Target, an SLBB domain-containing protein from Leptospira: MRKRIYSEEPIRVRIEGPVLNPGFYSLEAGSNGKDLIEMAGGYLPGAQIKMEDSILEQPLEDGQVLNLGKR

Starting nanobody (numbered sequentially, as is the target): QWQLVESGGGLVQAGGSLRLSCTASGRTISGIVMGWYRQTAGNEREWVAFIGPGGETYYADSVKGRFTISRDNAKNTVYLQMNSLKPEDTAVYYCARLEGTGSGTVAKVYWGQGTPVTVSS

A model of the two together, with the target as the first chain:
């Protein structure tokens, strides 16, 4: 049973890289990387993001860091 | 009405340096994502550097280590220090203010008028 992934317990995550508002966010459990990017104000135009859509569509985990910048 | 005005462009020999300035009038740049773009004839504008609300900086790979973006909130001004210039850096440089649209995954860009930079070999 996966009811816990839809609970009211938020996850706390961090986004780094070329987005309007990098930093820490609290999101509903089950939220994905695209939700986090939207919450952060969107990509900065023209910046090259190399993260695949399939990765961004996976649910985030509590404590995860989503790093959109290159390594 | 508000605007962004770039200055500091010009002609420079390869290996040289220039400092571009962008002064905003009518609106503060404090707390705002600011950036520099550049454009050559026949091509789309290319991002060069961003500076975020907390002072975090991001650079295009082609300029990393050579260019530095900075900001002076008291003067309402953003700078681009360009060192070790190459002929391929020749372009019109545009200051940019970036704001969220509330719905999209891409920020909205407001442009300055541009300042031309020519790097001769």
């Amino acid at each position: 049973m996966r009811k816990r992934i839809y609970s009211e317990e938020p996850i706390r995550v961090r986004i780094e890289g070329p987005v309007l508002n990098p930093g820490f966010y609290s999101l509903e459990a089950g939220s994905n990387g695209k939700d986090l990017i939207e919450m952060a104000g969107g990509y900065l135009p023209g910046a090259q993001i190399k993260m695949e859509d399939s990765i961004l569509e996976q649910p985030l985990e509590d404590g995860q860091v989503l790093n959109l910048g290159k390594r | 009405q508000w605007q962004l005005v770039e200055s500091g462009g010009g002609l420079v020999q390869a290996g040289g340096s220039l400092r571009l300035s962008c002064t905003a009038s009518g609106r503060t740049i404090s707390g705002i994502v600011m950036g520099w773009y550049r454009q050559t004839a026949g091509n789309e504008r290319e991002w060069v550097a961003f500076i975020g609300p907390g002072g975090e900086t991001y650079y295009a790979d082609s300029v990393k280590g050579r260019f530095t973006i900075s900001r002076d909130n008291a003067k309402n001004t953003v700078y681009l220090q360009m060192n070790s210039l190459k002929p391929e850096d020749t372009a019109v440089y545009y200051c940019a203010r970036l704001e969220g649209t509330g719905s999209g995954t891409v920020a909205k860009v407001y442009w300055g008028q541009g300042t031309p930079v020519t790097v001769s070999s």

All structures and binding effects described here were computed rather than measured.

## Variant 1

For target binding, Ile32Tyr/Gly100Glu was predicted to be detrimental. In the parent, CDR1 Ile32 made no consistent contact, while CDR3 Gly100 grazed target Leu20 and Gly41. The variant could not be placed reliably on the target, and the two effects could not be separated.

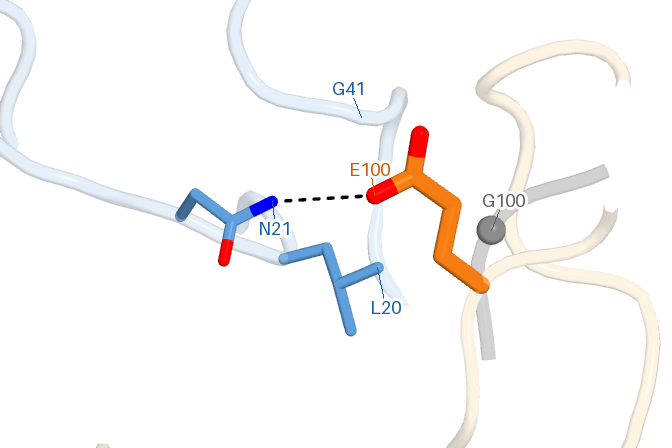
Gly100Glu near target Leu20, Asn21 and Gly41, with the old side chain gray, the new one orange and target residues blue. Only one of the repeated predictions is pictured each time, with dashes for its possible hydrogen bonds; the discussion ignores those that don't recur across predictions.

## Variant 2

For Gly100Phe/Thr105His, predicted binding went down. The parent's CDR3 Thr105 formed a main-chain hydrogen bond with the backbone of target Tyr43. Two added rings may have disturbed the loop's approach, although no dependable complex emerged to show this.

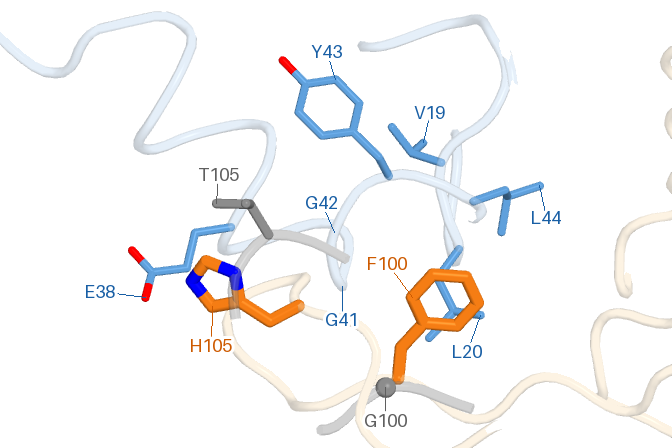
Gly100Phe/Thr105His overlaid on the parent pose, near target Leu20, Gly41 and Tyr43.

## Variant 3

Modelled binding under Val33Leu/Thr105Val was impaired. Binder Val33 had rested against target Leu20 and Leu44. The longer leucine may have fitted this hydrophobic patch poorly, but the pose was uncertain, and removal of the Thr105 hydroxyl could also have contributed.

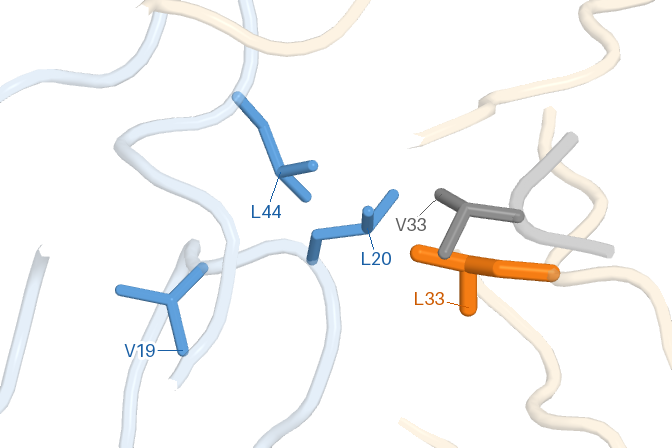
Val33Leu near target Val19, Leu20 and Leu44.

## Variant 4

With Ser103Leu/Thr105Ser/Ala107Gly, predicted binding weakened. In the parent, Ser103 brushed target Glu38, and the backbones of Thr105 and Ala107 both hydrogen-bonded to that of target Tyr43. Glycine's flexibility may have loosened this pairing, though the new contacts remained unresolved.

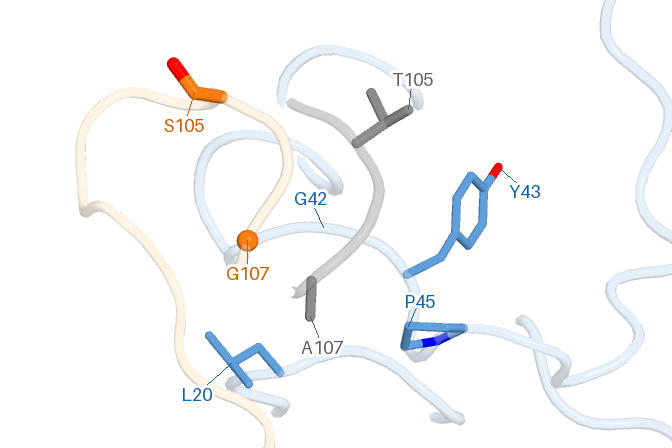
Thr105Ser/Ala107Gly overlaid on the parent pose, near target Gly42, Tyr43 and Pro45.

## Variant 5

In terms of computed binding, Pro53Trp/Ala107Trp was detrimental. Binder Pro53 had no regular partner, whereas Ala107 lay against the backbone of target Tyr43. Crowding by an indole at 107 was therefore plausible, but no reliable pose was obtained.

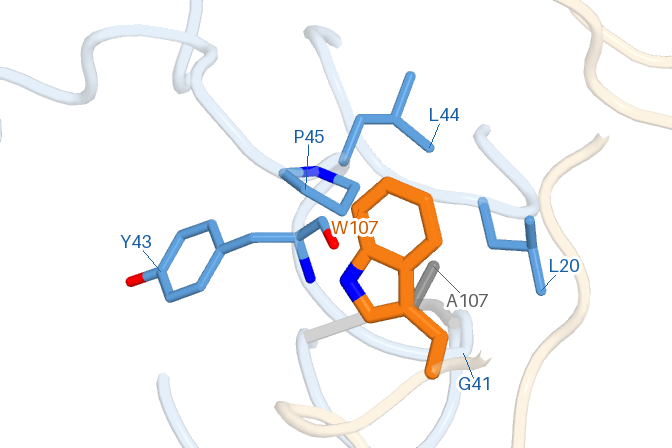
Ala107Trp overlaid on the parent pose, near target Leu20, Tyr43 and Leu44.

## Variant 6

For Gly102Val/Thr105Gly/Val106Thr, predicted binding stayed about the same, and the parent was kept. Binder residue 102 remained without steady contact, and Thr106 lay against target Pro45 as the similarly shaped valine had. Binder Gly105 lost the backbone hydrogen bond and only skimmed target Gly42 and Tyr43, suggesting that this bond was dispensable here.

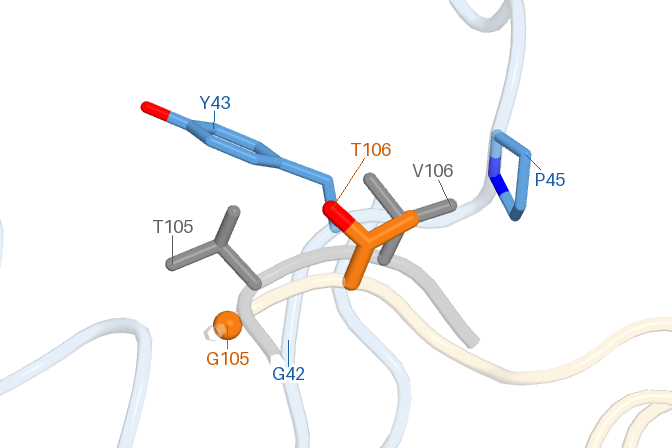
Thr105Gly/Val106Thr near target Gly42, Tyr43 and Pro45.

## Variant 7

Binding under Tyr58Arg/Leu98Trp/Thr105Ser was predicted to be impaired. Binder Tyr58 had covered target Gly17 and Pro18, hydrogen-bonding to the Gly17 backbone, while binder Leu98 met target Leu44 and Pro45. Added charge or bulk may have suited these largely nonpolar sites poorly; the variant's placement was uncertain.

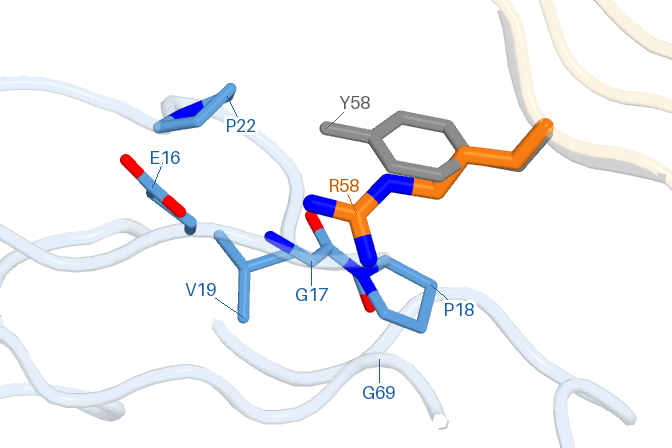
Tyr58Arg overlaid on the parent pose, near target Glu16, Gly17 and Pro18.

## Variant 8

With Pro53Ile/Gly104Lys, modelled binding held steady, and neither substitution was adopted. Binder residue 53 still lacked a partner. Binder residue 104 exchanged glancing contacts with target Gly41 and Gly42 for equally slight ones with Glu38 and Gly42, forming no salt bridge.

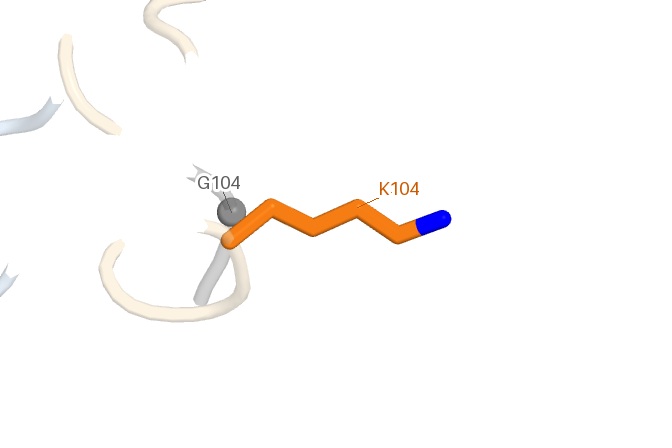
Gly104Lys, with no target residue close enough to be drawn.

## Variant 9

As far as predicted binding went, Thr101Gly/Gly102Arg was detrimental. Neither CDR3 residue had engaged the target consistently, and the variant had no well-defined pose, so the contacts did not explain the loss.

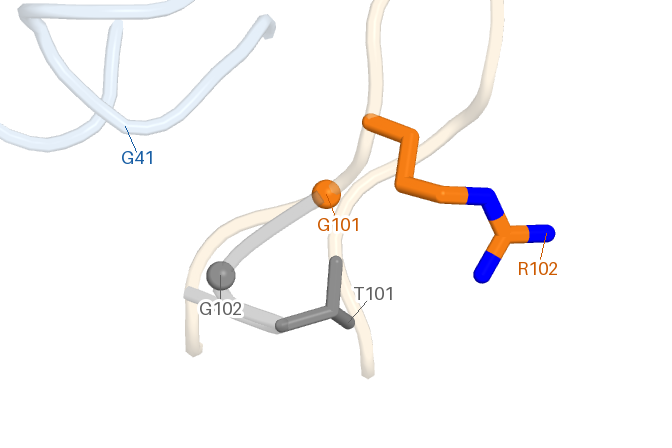
Thr101Gly/Gly102Arg overlaid on the parent pose, near target Gly41.

## Variant 10

For Glu56Thr/Leu98Val/Thr105Ser, computed binding was essentially unchanged, and the parent was retained. Binder residue 56 lost its contact with target Pro22, and the shorter Val98 only grazed target Leu20, Leu44 and Pro45. Binder Ser105 kept the backbone bond to target Tyr43. This tolerance of serine suggested that the accompanying substitutions had weakened variants 4 and 7.

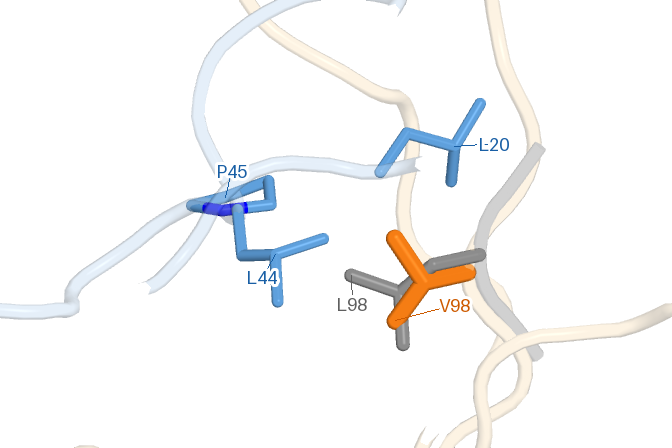
Leu98Val near target Leu20, Leu44 and Pro45.

## Variant 11

Predicted binding under Glu99Leu/Ala107Phe was impaired. Binder Glu99 had made only marginal contact with target Leu20. No trustworthy pose emerged, but this third loss involving binder Ala107 suggested that pairing with target Tyr43 favored a residue smaller than an aromatic and less flexible than glycine.

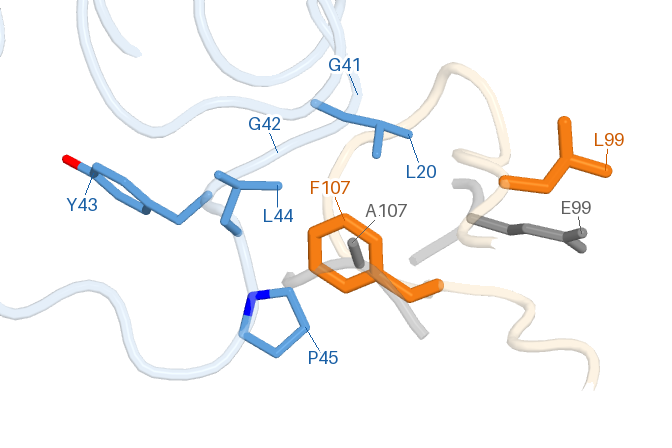
Glu99Leu/Ala107Phe near target Leu20, Tyr43 and Leu44.

## Variant 12

With Tyr58Leu/Thr101Ser/Thr105Asp, predicted binding improved, and this variant became the parent. Binder Asp105 kept the backbone bond to target Tyr43 and added packing against it, while Ser101 lightly touched target Gly41. Binder Leu58 retained contact with target Pro18 but lost the hydrogen bond to Gly17, and binder Val33 no longer met target Leu44. The added packing may have outweighed these losses, although no substitution was tested alone.

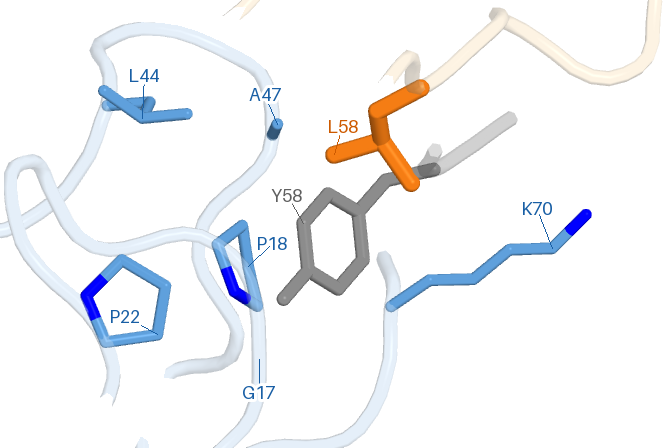
Tyr58Leu near target Gly17, Pro18 and Lys70.

## Variant 13

For modelled binding, Gly100Arg/Val106Thr was beneficial, and both substitutions were carried forward. Where glycine had scarcely reached the target, Arg100 packed against target Gly41 and hydrogen-bonded to the backbones of helical Glu38 and Met39. Binder Thr106 preserved the contact with target Pro45. Elsewhere, binder Trp47 and Tyr59 engaged target Lys70, and Asp105 gained a salt bridge to target Lys50.

Arg100 seemed the likelier contributor, since Val106Thr had also appeared in neutral variant 6. Arginine's side chain can donate hydrogen bonds to carbonyls exposed at a helix end, unlike the glutamate and phenylalanine tried earlier.

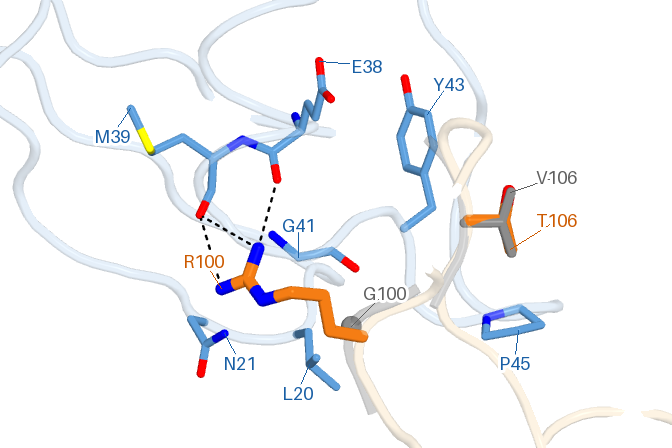
Gly100Arg/Val106Thr near target Glu38, Met39, Gly41 and Pro45.

## Variant 14

For Val33Ile/Glu99Leu/Asp105Tyr, predicted binding fell sharply. Tyrosine removed the carboxylate that had paired with target Lys50, a plausible cause. However, the other substitutions both lay beside target Leu20, and without a credible pose their share could not be judged.

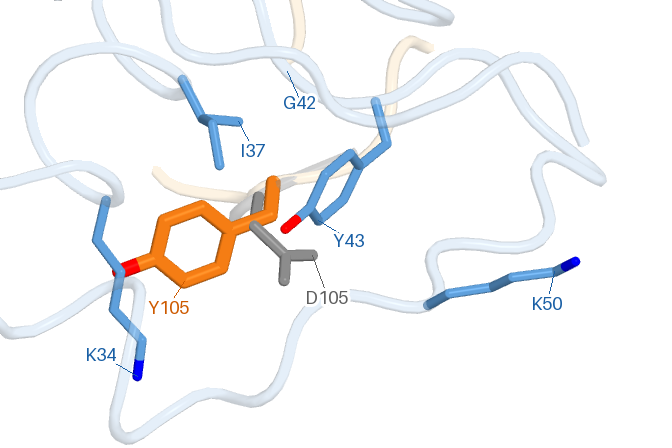
Asp105Tyr near target Ile37, Tyr43 and Lys50.

## Variant 15

Computed binding under Ile32Tyr/Lys108Ser was improved, giving a new parent. Neither position contacted the target steadily before or after, so the benefit was presumably indirect. Binder Leu98 gained packing against target Leu20, Ser101 formed a main-chain hydrogen bond with target Gly41, and Trp47 recovered its bond to the backbone of target Gly46. The tolerance of Tyr32 here pointed toward Gly100Glu as the liability in variant 1.

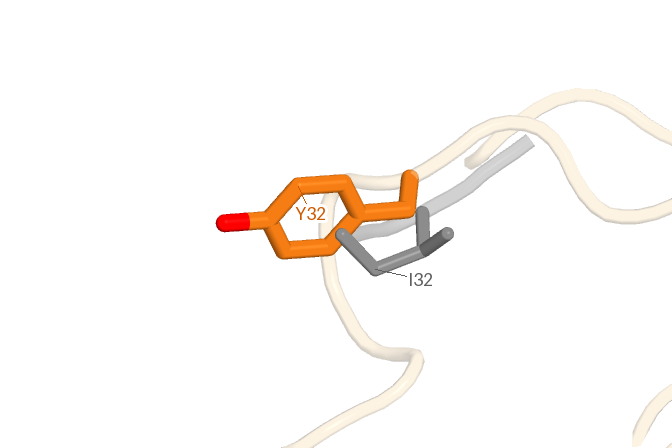
Ile32Tyr, with no target residue close enough to be drawn.

## Variant 16

With Leu58Tyr/Arg100Gly/Asp105Thr, predicted binding weakened greatly. These reversions removed the leucine that by then lay against target Lys70, the arginine bonded to target Glu38 and Met39, and the charge paired with target Lys50. No reliable complex was obtained, consistent with these contacts mattering collectively.

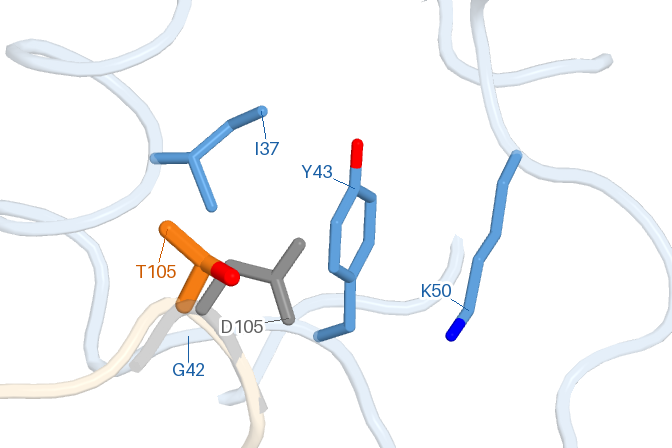
Asp105Thr near target Ile37, Tyr43 and Lys50.

## Final design and target preferences

Variant 15 was best overall, with far better predicted binding than the starting nanobody and a confidently modelled interface. It carried Ile32Tyr/Tyr58Leu/Gly100Arg/Thr101Ser/Thr105Asp/Val106Thr/Lys108Ser.

Final sequence: QWQLVESGGGLVQAGGSLRLSCTASGRTISGYVMGWYRQTAGNEREWVAFIGPGGETLYADSVKGRFTISRDNAKNTVYLQMNSLKPEDTAVYYCARLERSGSGDTASVYWGQGTPVTVSS

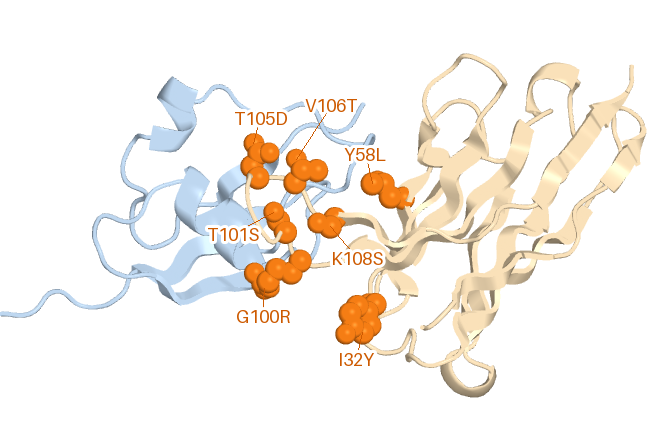
The final complex, with the target pale blue, the binder pale orange and side chains differing from the start as orange spheres.

The predictions favored a binder that satisfied the target's exposed backbone from Glu38 to Gly46. Binder Arg100 and framework Tyr37 and Trp47 supplied side-chain hydrogen bonds, while Ser101, Asp105 and Ala107 paired through their main chains. Hydrophobic binder residues Val33, Phe50, Leu98 and Val109 covered target Leu20, Leu44, Pro45 and Ala47, and either valine or threonine at binder position 106 suited target Pro45. Acidic binder residues Asp105 and Asp61 met target Lys50 and Lys70, respectively, with binder Leu58 also packing against the latter.

The predictions disfavored glycine or aromatics at binder position 107, larger side chains at 33, glutamate or phenylalanine at 100, and removal of Arg100 or Asp105 once established. Each of these preferences was inferred from combined substitutions.